# An antibody Fv against an MTH1187 family thiamine-binding protein

The starting design is an antibody Fv that sits across two helices and a loop of its target, an MTH1187 family thiamine-binding protein from Nitrososphaerota.

Target: MITAEISLVHVGSRSGTSMSKEIAIAFDAISGIKDLRATLTPLGTQIQSNSMVDILNAINIAHEAVKSSGIKRIISIVHIDERLDKEQNLDQKVDSVINKLK

Starting design: VH: EVQLVESGGGLVQPGGSLRLSCAASGFTSSINQIHWVRQAPGKGLEWVASIWMDVDLTYYADSVKGRFTISADTSKNTAYLQMNSLRAEDTAVYYCARDEYSTESGLIPFAYWGQGTLVTVSS VL: DIQMTQSPSSLSASVGDRVTITCRASQSTYYPLAWYQQKPGKAPKLLIYSDDILQSGVPSRFSGSRSGTDFTLTISSLQPEDFATYYCQQKDVSTYTFGQGTKVEIK

Here is the predicted structure of the unmutated complex.
């Protein structure tokens, strides 16, 4: 199981709400992809899949969707977590942190 | 109980305007995408427009772009379709539909449908 | 944009028959397909999403499958309540597309 987060940043915004619209465009494009779980967050989109190729395709699809909306420059930050020693998903990551806070 | 109710259909002359409403109730998900889908008499389903209600993100079919405007009032959990410059080919039953999200399956598209409201554009 | 070609446009079948309906996408896509049932005078109802997952409350005689750009809805043993029109639906980046529909009629 591979988990990731993509955060899209726009330099030189045309309006005060353009960054949240880019995030929504990317989430809309990713959220419909087969065999990929997507969760909207305030800063971006969290994704999980069994395949690294699917994670990378989702990132590409997000960029293409934002380009199709007319944006001329995209900066994105991607964090990828591939755990090789045990199976973990996004819910289990949150649960693991919460348990350690006790 | 989950429910979608369309209203505002009726008879209108070509070039006229009409506003449809889709009132949603019983939904608890923070992910809230509403769609309009129309069906002309004896014809198939045609997607018209979509809105993410919490974000000002809208999509339109080419056949209605520039004439129809989808909007929402999140405080009333209601989406609207403003239809301007109506043509005879816009005659249809207009359905609203809503997605559902499952933690196990992700997006469940057009999971809920209203009963539809009839729009007739005729001289 | 992805176009969906649904076939056949209509078919006649008897109760108990195996029925197969096909949708073909005009090009490869990362997006899964959904299937809807519509009875005369009623709103559409979701049957299958994510190519092959049954919606809650849908009988197990319905199944979906995908092979490349070909998507198939199968009814393993047709029942009287299954006489209806069936639509496939596909998402693209910013659009949604329904197939033209398949009317399943009693023979």
């Amino acid at each position: 199981m591979i988990t990731a987060e993509i955060s899209l940043v726009h330099v030189g915004s045309r309006s005060g709400t353009s960054m949240s619209k880019e995030i929504a465009i990317a989430f809309d494009a990713i959220s419909g992809i087969k065999d990929l779980r997507a969760t909207l967050t305030p800063l971006g989109t969290q994704i999980q899949s069994n395949s690294m190729v699917d994670i990378l395709n989702a990132i590409n699809i997000a960029h293409e969707a934002v380009k199709s909306s007319g944006i001329k420059r995209i900066i994105s930050i991607v964090h990828i977590d591939e755990r090789l020693d045990k199976e973990q998903n996004l819910d289990q990551k949150v649960d693991s942190v919460i348990n350690k806070l006790k | 109980e989950v429910q979608l109710v369309e209203s505002g259909g009726g008879l209108v002359q070509p070039g006229g305007s009409l506003r449809l409403s889709c009132a949603a109730s019983g939904f608890t998900s923070s992910i809230n995408q509403i769609h309009w889908v129309r069906q002309a008499p004896g014809k198939g389903l045609e997607w018209v427009a979509s809105i993410w209600m919490d974000v000002d993100l809208t999509y339109y079919a080419d056949s209605v772009k520039g004439r129809f405007t989808i909007s929402a009032d999140t405080s009333k959990n209601t989406a609207y379709l403003q239809m301007n410059s109506l043509r005879a080919e816009d005659t249809a039953v207009y359905y609203c539909a809503r997605d559902e999200y499952s933690t196990e399956s992700g997006l469940i598209p057009f999971a809920y449908w209203g009963q539809g409201t009839l729009v007739t554009v005729s001289s | 944009d992805i176009q969906m070609t649904q076939s056949p446009s209509s078919l006649s079948a008897s109760v108990g028959d195996r029925v197969t309906i096909t949708c073909r996408a005009s090009q490869s896509t990362y997006y899964p397909l959904a299937w809807y049932q519509q009875k005369p005078g009623k709103a559409p109802k979701l049957l299958i999403y994510s190519d092959d997952i049954l919606q809650s409350g849908v009988p197990s005689r319905f199944s979906g499958s995908r092979s490349g750009t070909d998507f198939t809805l199968t009814i393993s043993s047709l029942q009287p309540e299954d006489f209806a029109t069936y639509y496939c639906q596909q998402k693209d980046v910013s659009t949604y597309t329904f197939g033209q529909g398949t009317k399943v009629e009693i023979k």

Numbering is sequential along each chain. Binder residues are marked VH or VL, and all others are the target's. VH covers the helix bearing Ala24, Phe27 and Asp28, while VL reaches Asp28, the Gly32 to Lys34 loop and the helix bearing Ile61. Every structure here is computed, and every effect on binding is a model's judgment of the interface, not a measurement.

## The Asp28 helix and the adjoining loop

What follows from glutamine in place of VH Leu107, phenylalanine in place of VL Tyr30, alanine in place of VL Tyr31 and glutamate in place of VL Asp51? The originals touch Ala29, Ser31 through Lys34, Asn57 and Ile61.

The candidate comes out far behind in the prediction, with no reliable pose. Losing the VL Tyr31 ring may loosen the loop contact, but no change is isolated.

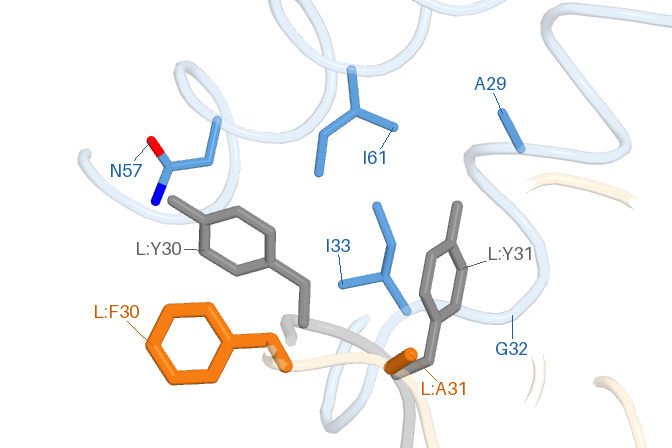
Phenylalanine at VL 30 and alanine at VL 31 are overlaid on the parent pose near Ile33 and Ile61, with old side chains gray, new ones orange and target residues blue. Here and below, any dashes link polar atoms that lie close in one sampled model; the description keeps to bonds found in a majority of the models.

How about tyrosine in place of VH Val55, glutamine in place of VH Asp56, and glutamate in place of both VH Leu57 and VL Asp51? The VH residues touch Lys21, Ala24 and Ile25, and VL Asp51 pairs with Lys34.

Predicted binding is far worse, and the Fv finds no settled position. A charge against nonpolar Ala24 and Ile25 is one plausible cause.

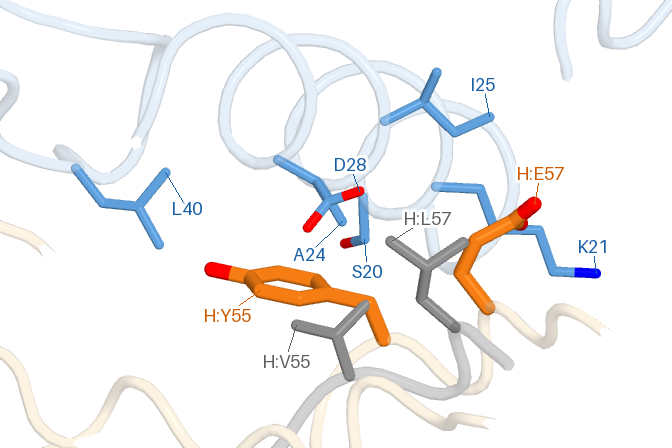
Tyrosine at VH 55 and glutamate at VH 57 appear with Lys21, Ala24 and Ile25.

What comes of serine in place of VH Asp56, leucine in place of VH Tyr59, glutamate in place of VL Tyr31 and arginine in place of VL Lys91? The originals hold Lys21, Asp28, Ala29 and the loop.

The set is predicted to be strongly deleterious, leaving the docking uncertain. Altering two partners of Asp28 while adding an acid nearby may be responsible.

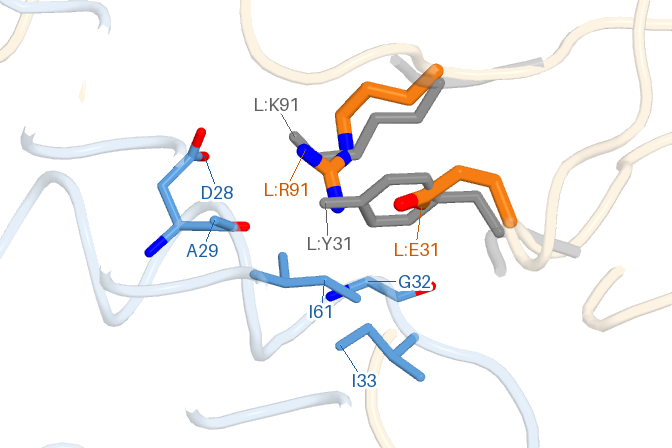
Glutamate at VL 31 and arginine at VL 91 are overlaid on the parent pose near Asp28 and Ala29.

How does a candidate fare with asparagine in place of VH Tyr101, lysine in place of VL Tyr30, tryptophan in place of VL Tyr31 and aspartate in place of VL Tyr96? The first three tyrosines meet Phe27, the loop and the Ile61 helix; the last grazes Asp28.

It falls far behind in the prediction. No dependable contacts emerge to explain this, though Asp28 might repel the new aspartate.

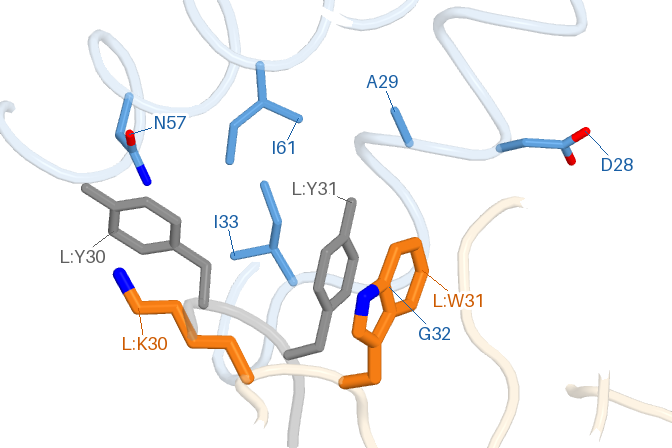
Lysine at VL 30 and tryptophan at VL 31 appear with Ile33, Asn57 and Ile61.

What about phenylalanine in place of VH Tyr101, glutamate in place of VH Leu107, valine in place of VL Pro32 and threonine in place of VL Asp51? The originals rest against Phe27, Ser31, Ile33 and Lys34.

The combination is predicted to be neutral and is not kept. Phenylalanine and threonine make no lasting contact, while glutamate hydrogen-bonds to Ser31, close to the like-charged Asp28, and valine forms a backbone bond with target Gly32. Gains and losses may cancel.

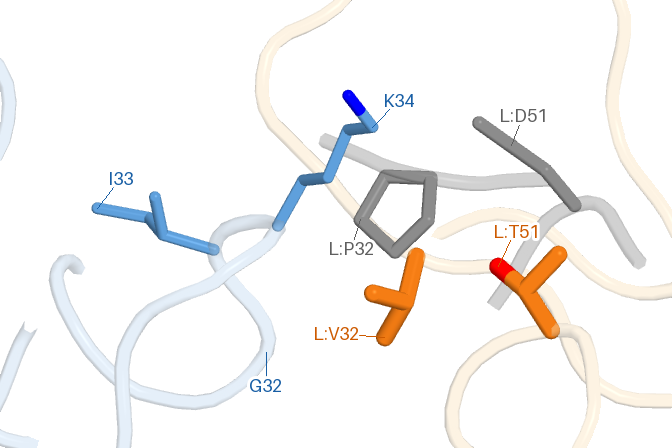
Valine at VL 32 and threonine at VL 51 appear with target Gly32, Ile33 and Lys34.

What does aspartate in place of VH Leu57 do alone? The leucine lies against Ala24 and Ile25.

This candidate is predicted to bind far worse and cannot be placed reliably. A short, charged side chain probably pays to shed water without covering this nonpolar patch.

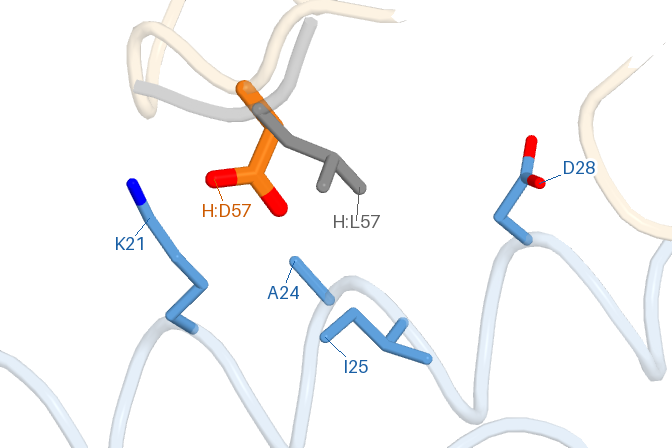
Aspartate at VH 57 is overlaid on the parent pose near Ala24 and Ile25.

## The VL loops and the Ile61 helix

What happens with tryptophan in place of VL Tyr30, arginine in place of VL Tyr31, asparagine in place of VL Pro32 and glutamate in place of VL Ser50? The originals line the loop and reach Ala29, Asn57 and Ile61.

The prediction is about level, so the parent sequence stays. Tryptophan meets Asp54, asparagine bonds to target Gly32 and glutamate pairs with Arg37. These may compensate for arginine only skimming the loop.

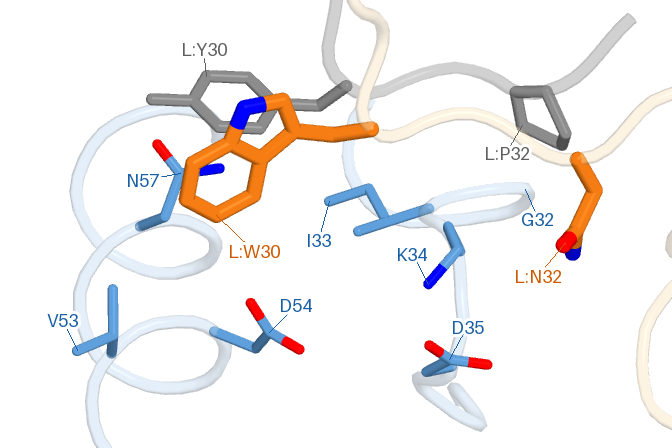
Tryptophan at VL 30 and asparagine at VL 32 appear with target Gly32, Lys34 and Asp54.

What results from asparagine in place of VH Gln33, aspartate in place of VH Thr103, methionine in place of VL Tyr30 and proline in place of VL Lys91? The VH pair brush Asp28 and Arg37, the tyrosine touches Lys34, Asn57 and Ile61, and the lysine pairs with Asp28.

Predicted binding drops sharply, with no trustworthy pose. Proline cannot supply the salt bridge, a likely contributor.

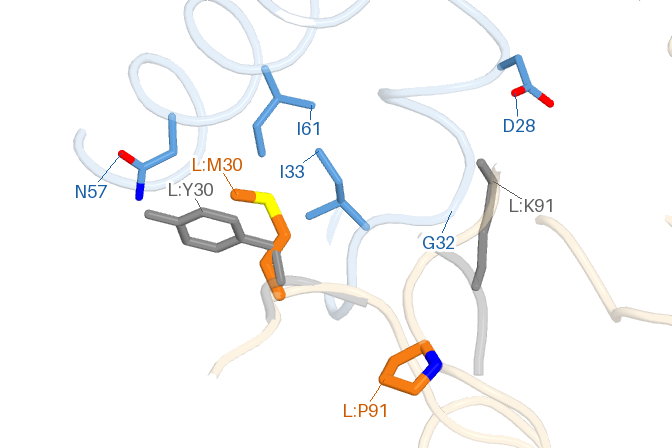
Methionine at VL 30 and proline at VL 91 are overlaid on the parent pose near Asp28 and Ile61.

How about asparagine in place of both VH Asp99 and VL Tyr30, serine in place of VH Leu107 and tyrosine in place of VL Val93? The aspartate has no stable contact, the old tyrosine touches Lys34, Asn57 and Ile61, the leucine Ser31 and the valine Ala65.

The candidate comes out ahead in the prediction and becomes the parent sequence. VL Asn30 hydrogen-bonds to Asn57, and VL Tyr93 spans Ile61, Glu64 and Ala65. Broader helix coverage may help, though the four changes share the credit.

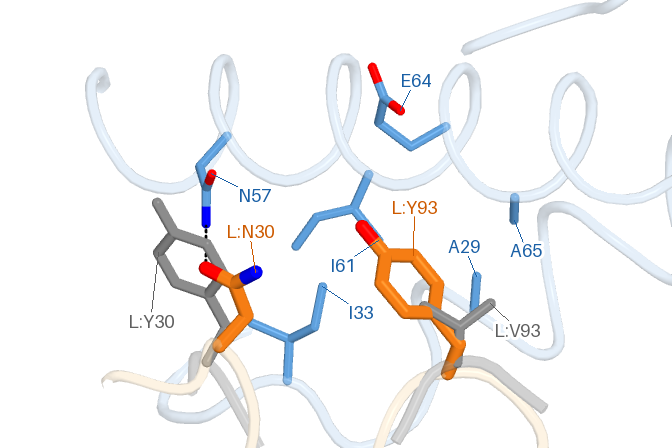
Asparagine at VL 30 and tyrosine at VL 93 appear with Asn57, Ile61, Glu64 and Ala65.

What does glycine in place of VL Pro32 do alone? The proline now sits against target Gly32 and Lys34.

The change is predicted to be strongly beneficial and is carried forward. The glycine makes a backbone hydrogen bond with target Gly32. Unlike proline, it has an amide hydrogen to donate, and its small size and flexibility probably ease the approach.

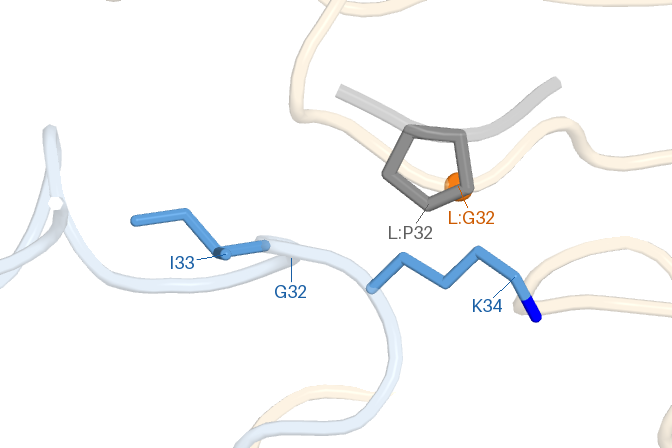
Glycine at VL 32 appears with target Gly32, Ile33 and Lys34.

What follows from isoleucine in place of VH Thr103, proline in place of VL Gly32, glutamate in place of VL Asp52 and leucine in place of VL Tyr93? In order, the originals bond to Arg37, bond to target Gly32, graze Lys34 and cover the Ile61 helix.

Binding is predicted to be far worse. Both hydrogen bonds vanish and leucine hardly reaches the helix. Restoring proline probably explains much of the loss.

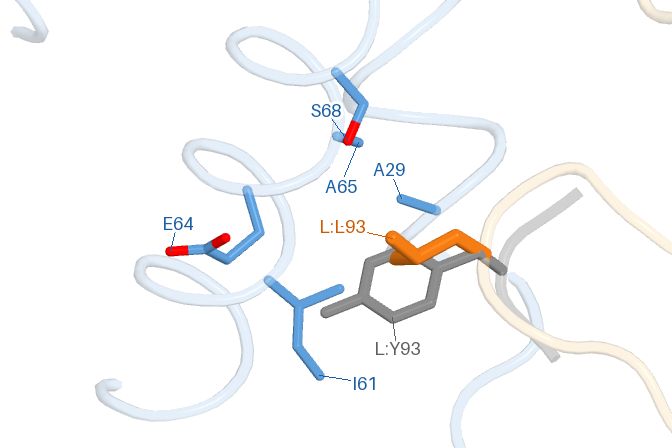
Leucine at VL 93 appears with Ile61, Glu64 and Ala65.

And tyrosine in place of VL Lys91? The lysine holds Asp28 by a salt bridge and a hydrogen bond to its backbone.

This single change is predicted to be highly deleterious. The ring only brushes target Gly32, and VL Tyr93 loses Ile61 and Glu64. The charge pair seems to position neighboring contacts too.

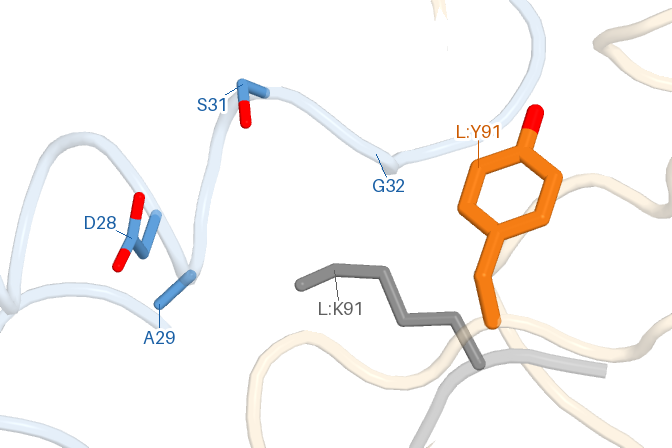
Tyrosine at VL 91 appears with target Asp28, Ser31 and Gly32.

What comes of asparagine in place of VH Asp56, glutamate in place of VL Asn30, alanine in place of VL Gly32 and histidine in place of VL Asp51? The first grazes Lys21; the others engage target Gly32, Lys34, Asn57 and Ile61.

The prediction puts it far behind. Glutamate and alanine preserve their positions' hydrogen bonds, but histidine loses the Lys34 salt bridge and VL Tyr93 slips off Ile61 and Glu64. The backbone bond at VL 32 is apparently not enough.

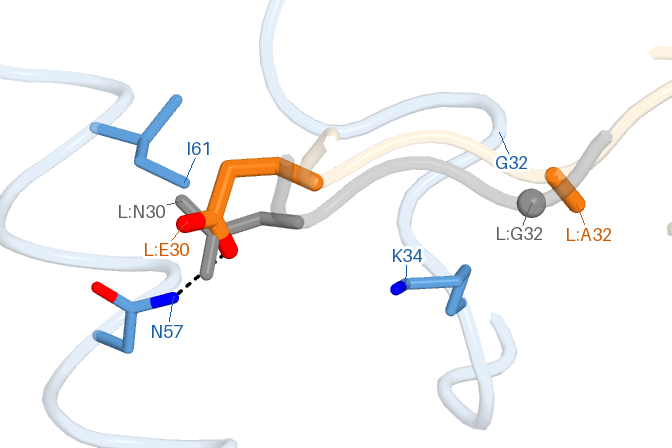
Glutamate at VL 30 and alanine at VL 32 appear with target Gly32, Lys34 and Asn57.

How does a candidate fare with phenylalanine in place of VH Trp52, leucine in place of VH Ser107, aspartate in place of VL Gly32 and glycine in place of VL Tyr93? The originals meet Phe27, Asp28, target Gly32, the Ile61 helix and, faintly, Ser31.

It is predicted to bind far worse, in a different pose. Phenylalanine cannot hydrogen-bond to Asp28, aspartate makes no lasting contact and glycine leaves the helix. Several anchors probably go at once.

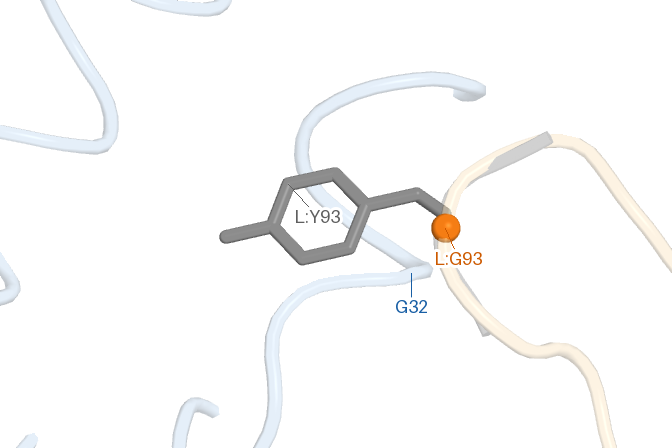
Glycine at VL 93 appears with target Gly32, with the parent overlaid on the candidate's pose.

## The VH loops and the Arg37 strand

What about alanine in place of VH Val55, methionine in place of VH Tyr59, proline in place of VH Gly106 and leucine in place of VL Tyr93? The VH residues skim the Asp28 helix and Arg37 strand; VL Tyr93 covers Ile61, Glu64 and Ala65.

This candidate comes out behind in the prediction. The new leucine misses Ile61, VH Trp52 loses Phe27 and VH Leu57 loses Ala24. Thinner packing may outweigh a new backbone bond to Leu40.

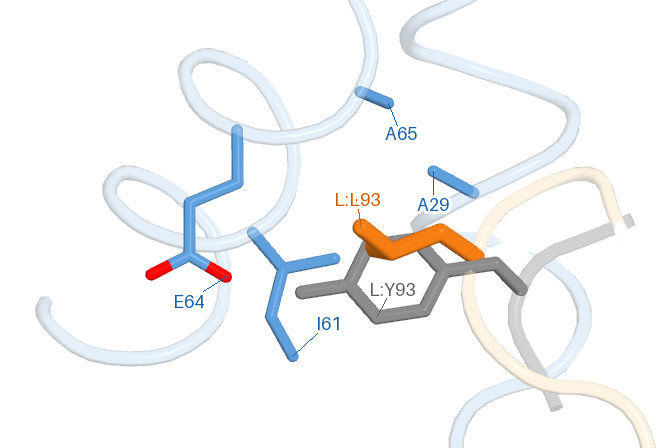
Leucine at VL 93 is shown with Ala29, Ile61, Glu64 and Ala65.

What results from methionine in place of VH Ile31, arginine in place of VH Tyr101, glutamate in place of VH Ser105 and tyrosine in place of VL Ile53? The VH residues touch Phe27, Leu40 and, lightly, Arg37, while VL Ile53 has no regular partner.

Predicted binding is better, and all four changes join the parent sequence. Methionine rests on Leu40 and arginine has no stable contact. Asp35 bonds to both the new tyrosine and the glutamate's backbone, while VH Ser102 engages Arg37 and Ala38. The wider footprint may explain the gain.

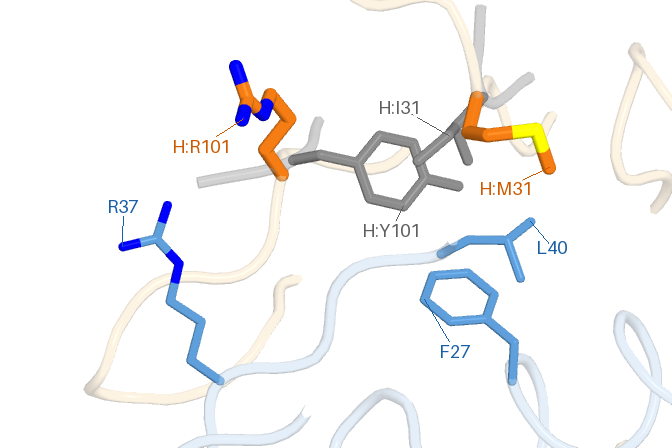
Methionine at VH 31 and arginine at VH 101 appear with Phe27, Arg37 and Leu40.

What happens with lysine in place of VH Trp52, tyrosine in place of VH Glu105, tryptophan in place of VL Asn30 and phenylalanine in place of VL Tyr93? The originals contact Phe27, Asp28, Lys34, Asp35 and the Ile61 helix.

The candidate lands far behind in the prediction. Lysine gains a salt bridge to Asp28, but these positions give up Phe27, Asp35 and Glu64, and VH Ser102 leaves the strand. The added charge pair seemingly cannot repay those losses.

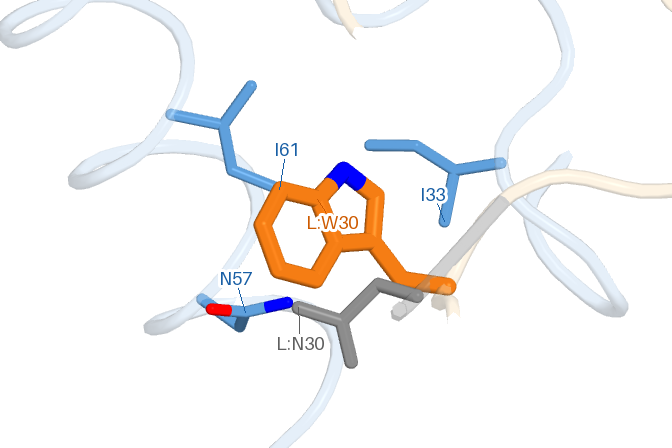
Tryptophan at VL 30 appears with Ile33, Asn57 and Ile61.

## The whole interface

The best design is predicted to bind far better than the start, with a confidently modelled interface. It carries VH Met31, VH Asn99, VH Arg101, VH Glu105, VH Ser107, VL Asn30, VL Gly32, VL Tyr53 and VL Tyr93.

Final design: VH: EVQLVESGGGLVQPGGSLRLSCAASGFTSSMNQIHWVRQAPGKGLEWVASIWMDVDLTYYADSVKGRFTISADTSKNTAYLQMNSLRAEDTAVYYCARNERSTEEGSIPFAYWGQGTLVTVSS VL: DIQMTQSPSSLSASVGDRVTITCRASQSTNYGLAWYQQKPGKAPKLLIYSDDYLQSGVPSRFSGSRSGTDFTLTISSLQPEDFATYYCQQKDYSTYTFGQGTKVEIK

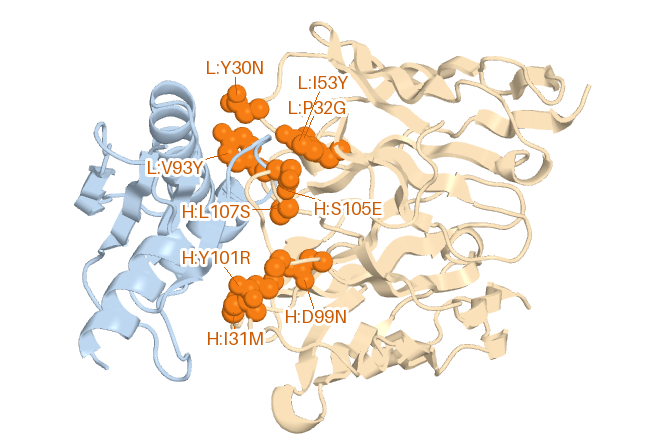
The final complex shows the target in pale blue and the binder in pale orange, with side chains that differ from the start as orange spheres.

The predictions most clearly favor three features, each tested by a single change: nonpolar leucine at VH 57 against Ala24 and Ile25, positively charged lysine at VL 91 against Asp28, and glycine at VL 32 against the loop backbone.

On the weaker evidence of combined changes, they favor tryptophan at VH 52 for Phe27 and Asp28, tyrosine at VL 93 across the Ile61 helix, and hydrogen-bond partners for Asp35, such as tyrosine at VL 53. They disfavor acids at VH 57, replacing VL Lys91, adding a side chain at VL 32 and trimming VL Tyr93.